# A nanobody at the surface of a PIN domain protein

The starting design was a 118-residue nanobody that sat against helices and loops of a PIN domain-containing protein from Chroococcales.

Target sequence: MLKVLIDTHVFLWYVTNNKQLRDNHKIMINERENLVYLSQASIWEMAIKYSLRKLTFDTPFREFIESQIQINDFQILPLNLLHFEQVAQLPFQHQDPFDRMIIAQAIAENVPVISYDQVFDCYIVKRL

Starting nanobody: QVQLQESGGGLVQAGGSLRLSCAASGSISSINDAGWYRQAPGKEREFVAAIRSSGSTLYADSVKGRFTISRDNAKNTVYLQMNSLKPEDTAVYYCAVQVAGNPSPLYWGQGTQVTVSS

The two are predicted to dock like this:
Amino acid sequence: MLKVLIDTHVFLWYVTNNKQLRDNHKIMINERENLVYLSQASIWEMAIKYSLRKLTFDTPFREFIESQIQINDFQILPLNLLHFEQVAQLPFQHQDPFDRMIIAQAIAENVPVISYDQVFDCYIVKRL
Amino acid sequence: QVQLQESGGGLVQAGGSLRLSCAASGSISSINDAGWYRQAPGKEREFVAAIRSSGSTLYADSVKGRFTISRDNAKNTVYLQMNSLKPEDTAVYYCAVQVAGNPSPLYWGQGTQVTVSS
Repeated sequence: MLKVLIDTHVFLWYVTNNKQLRDNHKIMINERENLVYLSQASIWEMAIKYSLRKLTFDTPFREFIESQIQINDFQILPLNLLHFEQVAQLPFQHQDPFDRMIIAQAIAENVPVISYDQVFDCYIVKRL
Repeated sequence: QVQLQESGGGLVQAGGSLRLSCAASGSISSINDAGWYRQAPGKEREFVAAIRSSGSTLYADSVKGRFTISRDNAKNTVYLQMNSLKPEDTAVYYCAVQVAGNPSPLYWGQGTQVTVSS
């Protein structure tokens, strides 16, 4: 059993069958014995992009997110004070506040991340 | 509580070498991942090197081939061997240690000064 945290792009590529998601990562996410986390930071990022009309779904935002989490058996990884403390201590190698939170959660929870952003390698986090 | 003690900094001539140590003590069973960062005056703290519990290593491009990160799990200690030092390596060096547990937060050292004179 593997525990893994996916970033926002990986979530969106997975649920839309986007070919940018590599087959080995798709297999990891499809594996029912694996525990796949979706950060609340990713949901927050998507809500912002949706409000800016940079992200659209065929159904209302809440219905889309809930159905995809349920269908794919994703676990929501909630934010807590330890995660905020970790973000506060992170160096600014990455400016994106959502990715900084995902990195902080991955560190604090000792969970590897599926992400295609090589800036994650500037942090003490395992990128798959 | 976890305490990190950095040592090994100092003044060195360009081309010289230093070895930094970071010893973790207190309520700690083991170290997961660890690394070194540095901050030059007027600049943001930047990544230098990391070492995983597996022993896998990662380096910033600016230090590849000159710096070597290593660990001694029995002593809960992380090392940074710095060779062929340049004036641009002058900075405060901070260790960062992810302590094993649930959760497994990252702790930061107080920093040790490295000054490389030309």

All structures and binding effects here were predicted by computation, and none was measured. Numbering runs sequentially along each chain rather than by an antibody scheme.

The nanobody's third complementarity-determining loop, CDR3, lay along target L82, Q86, I107 and A108. Framework residues Y37, R45, F47 and W108 covered the patch around target P91 and C122, while CDR2 reached target D121 and K126. Every replacement below was made in the nanobody, and target residues are labelled as such.

## CDR1, CDR2 and the edge of CDR3

Step 1 tried G35E+R52Q. G35 had grazed target I124, and R52 had rested against target K126 despite their shared positive charge. The variant ranked far worse than the start and could not be placed reliably on the target. Glutamate may have been too large for the glycine site, or arginine more useful than its charge suggested.

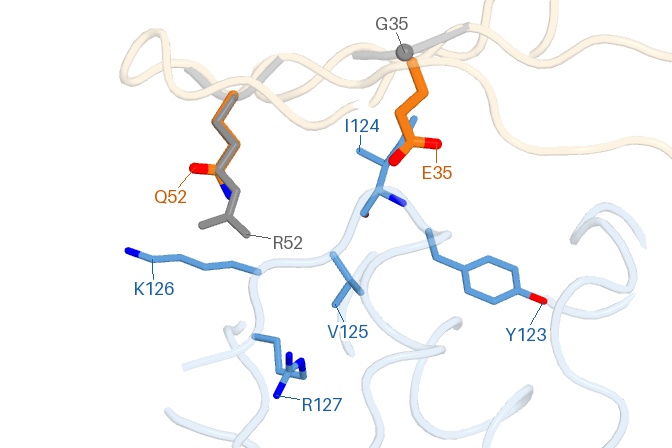
R52Q and G35E, laid onto the earlier pose, near target I124 and K126, with old side chains gray, new ones orange and target residues blue. The close-ups each come from a single predicted structure, whose polar contacts are dashed; the text goes by what most predictions agree on, which may be fewer bonds.

Step 2 made S54D+L58N. S54 had lacked a steady partner, while L58 had leaned on target D121. This pair ranked better and became the best design so far. N58 hydrogen-bonded to the backbone of target D121, and D54 just reached target K126. An amide can make a bond that leucine cannot, and an acid complements lysine, so either replacement could have helped.

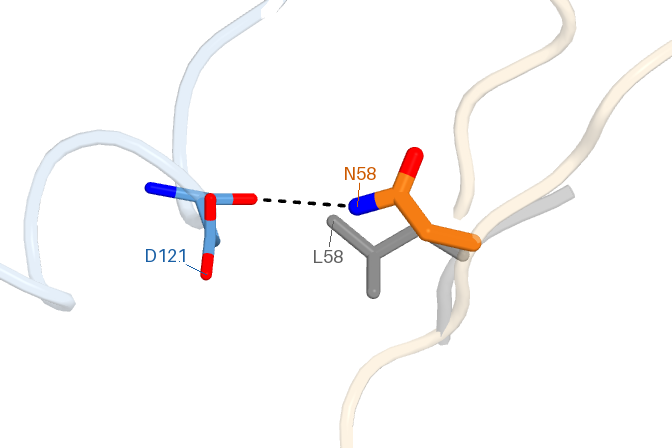
L58N beside target D121.

Step 3 added A34S+P105T, where A34 had brushed target I124 and P105 had packed against target L82. The result was predicted to weaken binding greatly. No dependable pose emerged, leaving no contacts to show which replacement was responsible.

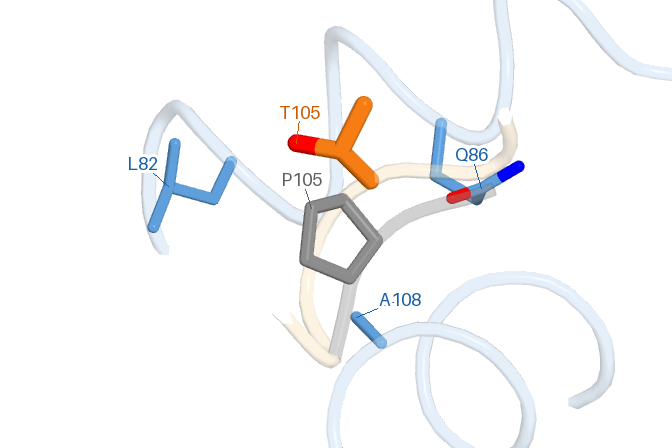
P105T near target L82, Q86 and A108.

Step 4 tested D33N+P105T, changing the same proline along with D33, which had only skimmed target I124. It was superior by the score, and both replacements were carried forward. N33 packed against target I124 and hydrogen-bonded to its backbone, while T105 lightly touched target Q86. Nanobody N32 and A50 also gained packing, although some contacts elsewhere disappeared. Unlike charged aspartate, asparagine can donate a side-chain hydrogen bond, which may have suited this exposed backbone. Since P105T was tolerated here, A34S became the likelier cause of the previous result.

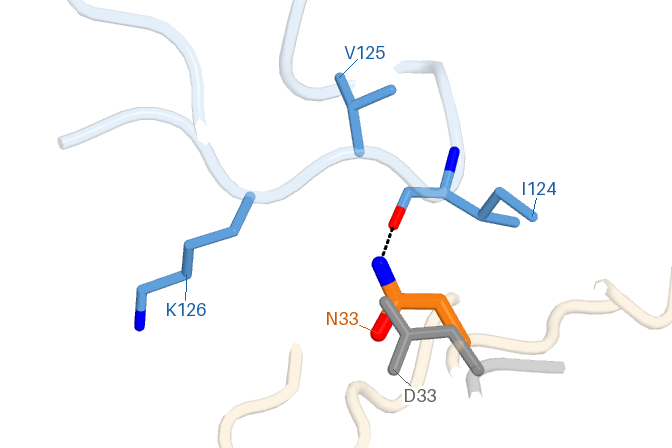
D33N beside target I124, V125 and K126.

## Around target A108, N110 and I124

Step 5 introduced S104T+T105I. S104 had nestled against target A108 and used its backbone to bond with target Q86 and A108, while T105 had grazed target Q86. The design ranked worse and was set aside. T104 packed against target N110 instead, and I105 had no steady partner. Hydrogen bonds from nanobody Q98 to target N110 and from nanobody W108 to target Q89 were lost, suggesting that the added bulk had shifted the loop.

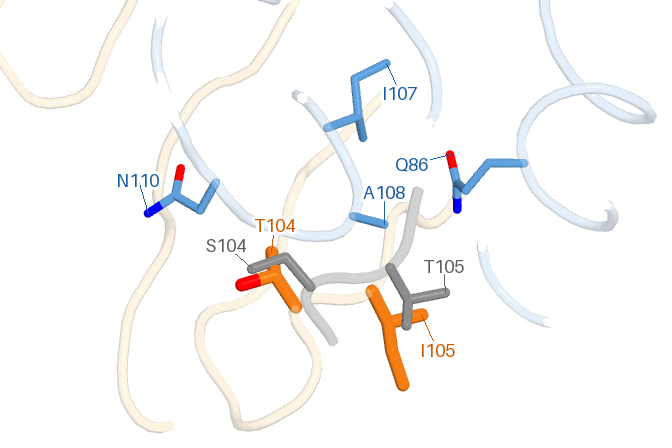
S104T and T105I near target Q86, A108 and N110.

In step 6, N33L+N58S replaced the asparagines that had bonded to the backbone of target I124 and D121, respectively. It was predicted to destabilize the complex severely, and the binding position became uncertain. Leucine's side chain cannot hydrogen-bond and serine has a shorter reach, so both links may have been lost.

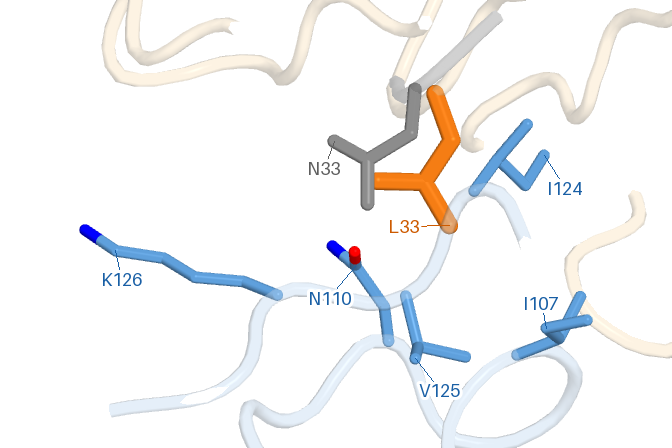
N33L among target I107, N110 and I124.

Step 7 combined N32L+A34S. N32 had lain against target N110, and A34 had just met target I124. The pair was far inferior by the score and gave no trustworthy pose. This added to the suspicion about A34S, although putting leucine beside a polar target residue could also have been costly.

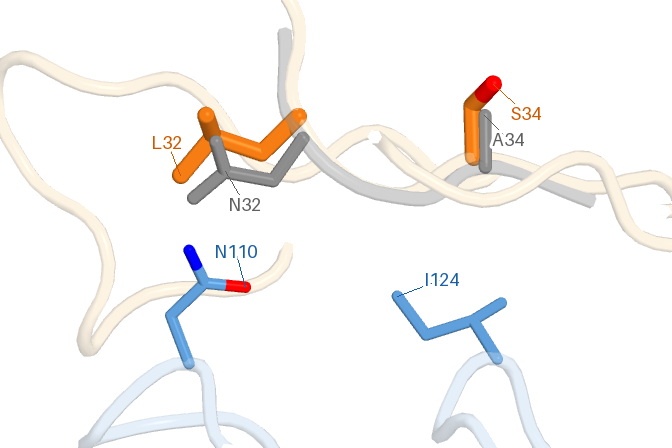
N32L and A34S near target N110 and I124.

Step 8, N32L+S104L, altered the neighbor of target N110 together with the serine bonded to target Q86 and A108. It ranked far worse, again without a reliable placement. Leucine plausibly crowded the close backbone approach at position 104, but its effect could not be separated from that of N32L.

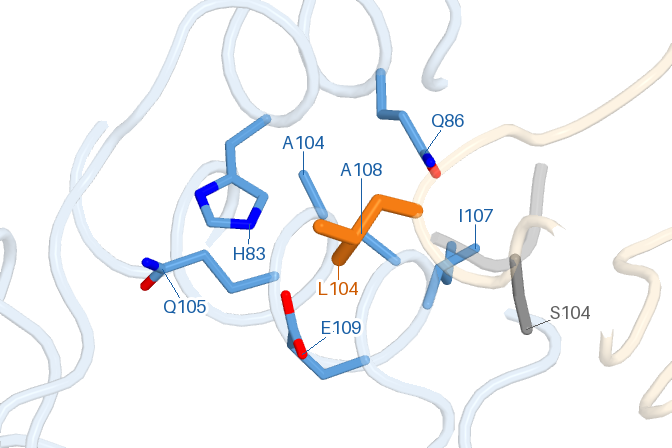
S104L, laid onto the earlier pose, near target Q86, I107 and A108.

## CDR3 beside target I107

Step 9 made N32V+L106V, at residues that had packed against target N110 and I107, respectively. Binding was predicted to weaken. V32 still met target N110, but V106 rested on target I124, and hydrogen bonds to target Q86 and Q89 disappeared. The shorter valine may have reseated CDR3, where S104 gained a bond to the backbone of target I107.

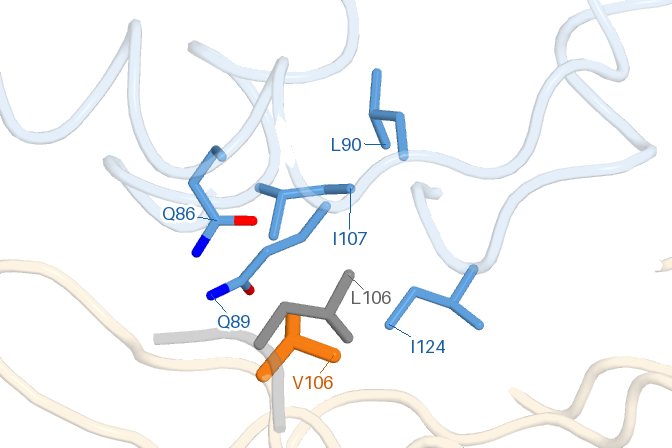
L106V among target Q86, I107 and I124.

Step 10 tried Q98V+L106V. Both old residues had touched target I107, and Q98 had also hydrogen-bonded to that residue's backbone and to target N110. A large destabilization of the complex was predicted, and no pose was convincing. Because L106V had allowed a pose in step 9, losing glutamine's reach and polar tip seemed the likelier problem.

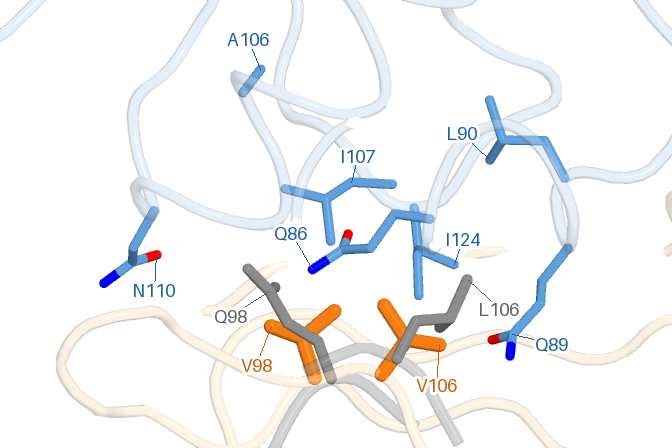
L106V and Q98V near target I107, N110 and I124.

In step 11, S56G+L106V changed a serine bonded to target K126 and the leucine on target I107. The variant ranked far worse. V106 packed against target Q86, I107 and I124, but G56 made no lasting contact, and nanobody R52 and W108 lost bonds to the backbone of target I124 and Q89. Extra packing apparently could not make up for those polar links.

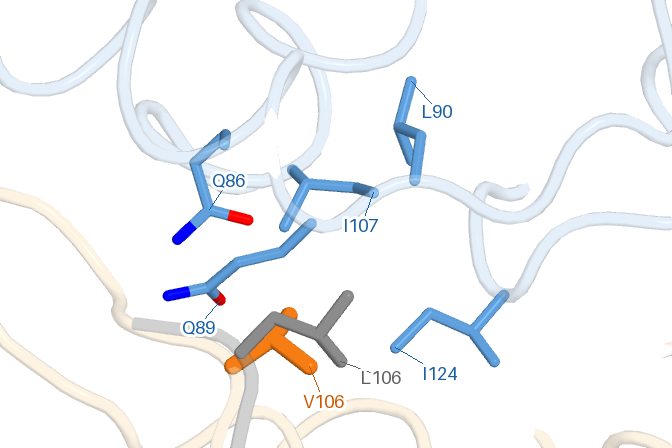
L106V with target Q86, Q89, I107 and I124.

## The CDR2 and CDR3 flanks

Step 12 introduced R52P+S104F. In the best design so far, still that of step 4, R52 had bonded to the backbone of target Y123, I124 and V125 and leaned on target K126, while S104 had held target Q86 and A108. The pair was predicted to weaken binding sharply. P52 packed against target V125 and K126, and F104 against target L82, H83 and A108, but neither kept the old hydrogen bonds. Nanobody N33 and Q98 lost bonds too. Nonpolar contact seemed a poor substitute along this backbone.

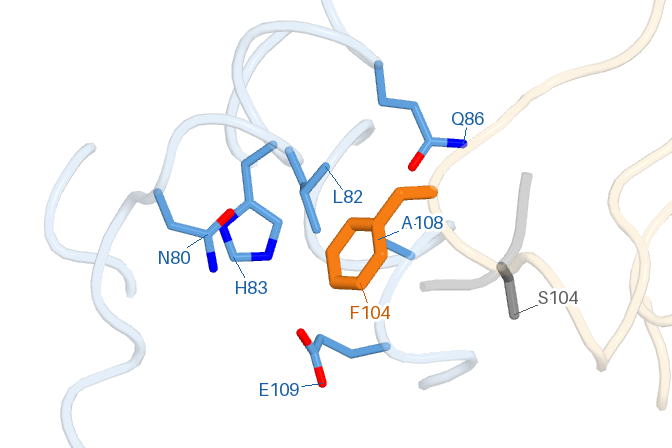
S104F near target L82, H83 and A108, with the old binder laid onto the new pose.

Step 13, D54S+N58L, restored two starting residues. D54 had formed a salt bridge with target K126, and N58 had bonded to the backbone of target D121. The reversal was far inferior by the score. The nanobody took a different pose, with L58 against target N110 and K126 and S54 unengaged. The polar pair probably helped fix the orientation, although the starting design had sat at this site without it.

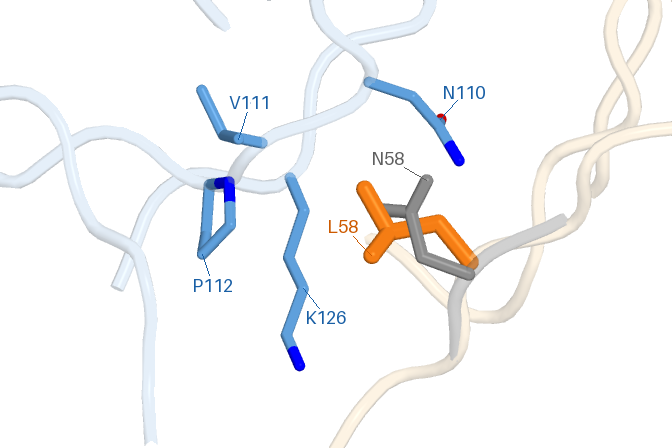
N58L near target N110 and K126, with the old binder laid onto the new pose.

Step 14 tested A100V+T105E. A100 had made no steady contact, and T105 had only brushed target Q86. The pair was predicted to stabilize the complex and gave the new best design so far. V100 lightly touched target N110, and E105 remained at the fringe of target Q86. Such marginal contacts did not explain the gain.

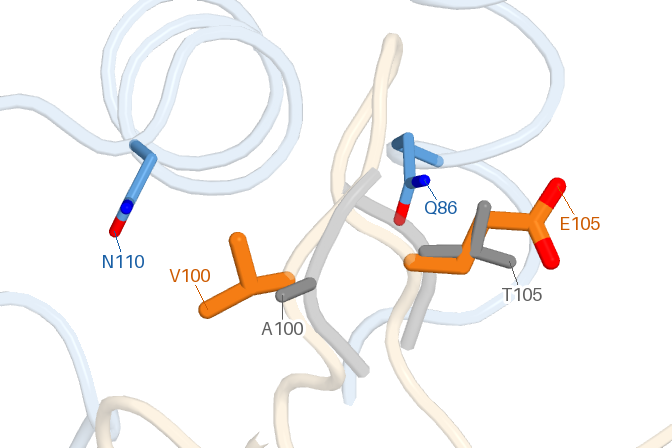
T105E and A100V near target Q86 and N110.

Step 15 made P103Y+S104V. P103 had rested on target L82 and A108, next to the backbone bonds from nanobody S104 to target Q86 and A108. This design ranked far worse. Y103 found no steady partner and V104 moved against target N110, while nanobody Q98 and W108 lost the same bonds as in step 5. Valine and threonine both branch close to the backbone, which may explain the resemblance, though removing the rigid proline could also have mattered.

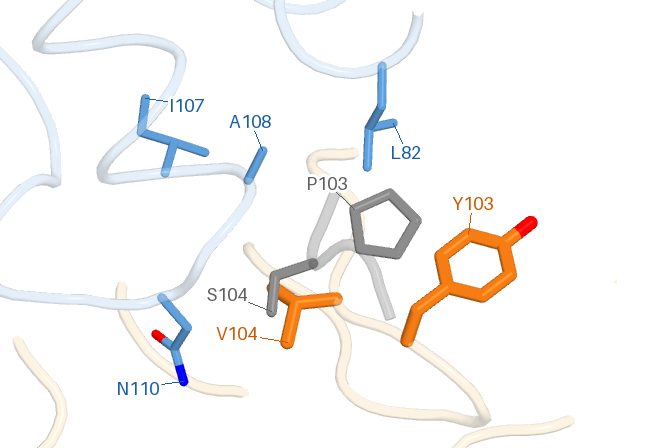
S104V and P103Y near target L82, A108 and N110.

In step 16, R52G+S104G replaced the arginine bonded along target Y123 to V125 and the serine bonded to target Q86 and A108. Predicted binding weakened greatly. The pose changed, leaving G52 without a stable contact and G104 paired with the backbone of target Q89. Glycine lacks arginine's reach and makes loops more flexible, so both anchors may have loosened.

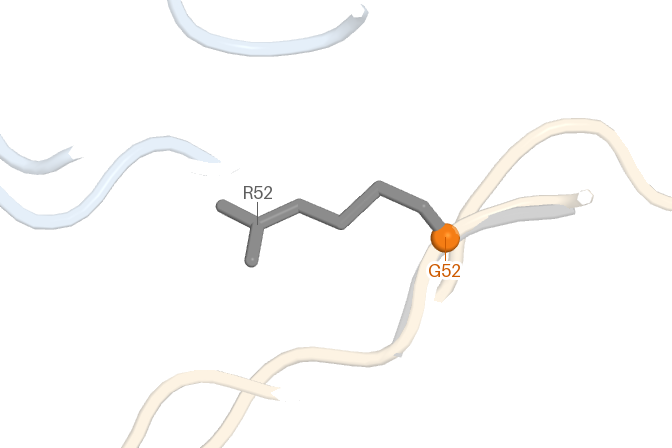
R52G, with the old binder laid onto the new pose and no target residue close enough to draw.

Step 17 combined N58L+E105Y, where N58 had packed against target D121 and E105 had grazed target Q86. It was predicted to destabilize the complex substantially. In the altered pose, Y105 just reached target P91 and L58 lay against target N110 and K126. The echo of step 13 suggested that, in these later designs, leucine at 58 encouraged a competing orientation.

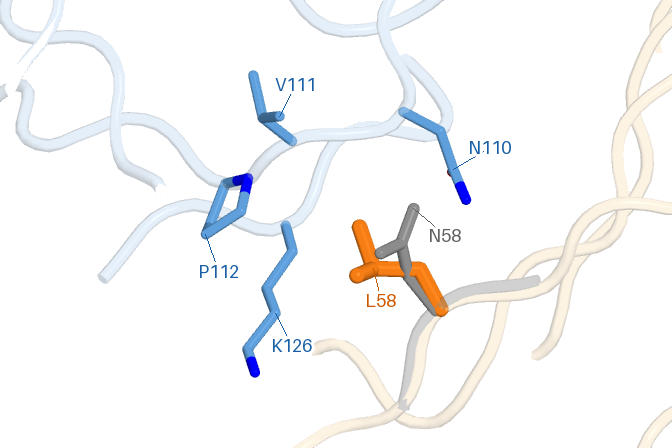
N58L beside target N110, P112 and K126, with the old binder laid onto the new pose.

Step 18 tried N32K+L106Q. N32 had packed against and hydrogen-bonded to target N110, while L106 had sat loosely among target Q86, Q89, L90, I107 and I124. The variant ranked worse. K32 kept only a faint contact with target N110, and Q106 packed against target I107 and I124. The cost may have come from the lost bond or from placing an amide against nonpolar side chains.

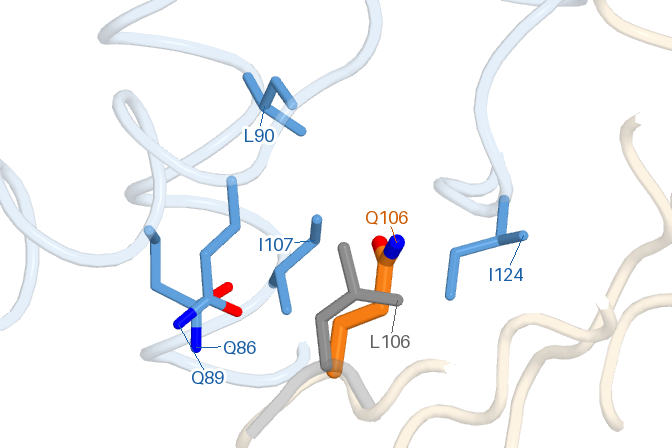
L106Q among target L90, I107 and I124.

## The whole interface

The best design overall came from step 14 and differed from the start by D33N+S54D+L58N+A100V+P105E. It ranked far better than the starting nanobody, and its interface was predicted with confidence.

Final nanobody: QVQLQESGGGLVQAGGSLRLSCAASGSISSINNAGWYRQAPGKEREFVAAIRSDGSTNYADSVKGRFTISRDNAKNTVYLQMNSLKPEDTAVYYCAVQVVGNPSELYWGQGTQVTVSS

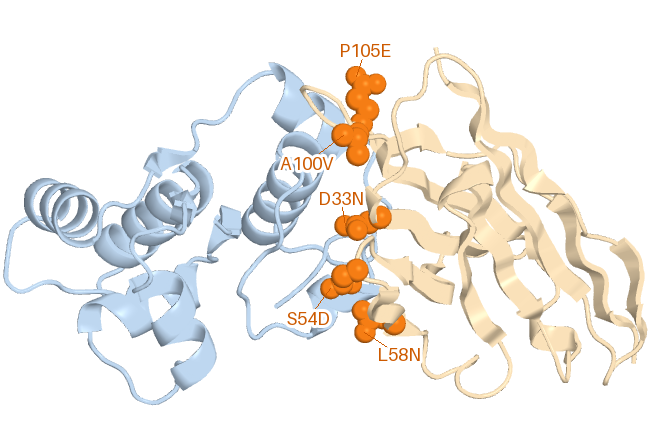
The final complex, with the target pale blue, the binder pale orange and side chains that differ from the start as orange spheres.

The predictions favored a binder that hydrogen-bonded to the target's exposed backbone. Nanobody N33 and R52 did this along target Y123 to V125, while Q98 and the small S104 did so at target I107 and A108. Around them, the preferred design had an amide at 32 for target N110, another at 58 beside target D121, and an acid at 54 with a hydroxyl at 56 for target K126. Nanobody P103 and the framework aromatics Y37, F47 and W108 supplied packing, although the aromatics were never varied. Leucine remained preferred at 106, and the peripheral positions 100 and 105 accepted valine and glutamate.

Because replacements came in pairs, these individual preferences remained inferences. The predictions disfavored designs with larger side chains or glycine at 104, serine at 34, glutamate at 35, or any tested substitute for R52. Most broadly, they argued against trading an established hydrogen bond for nonpolar packing.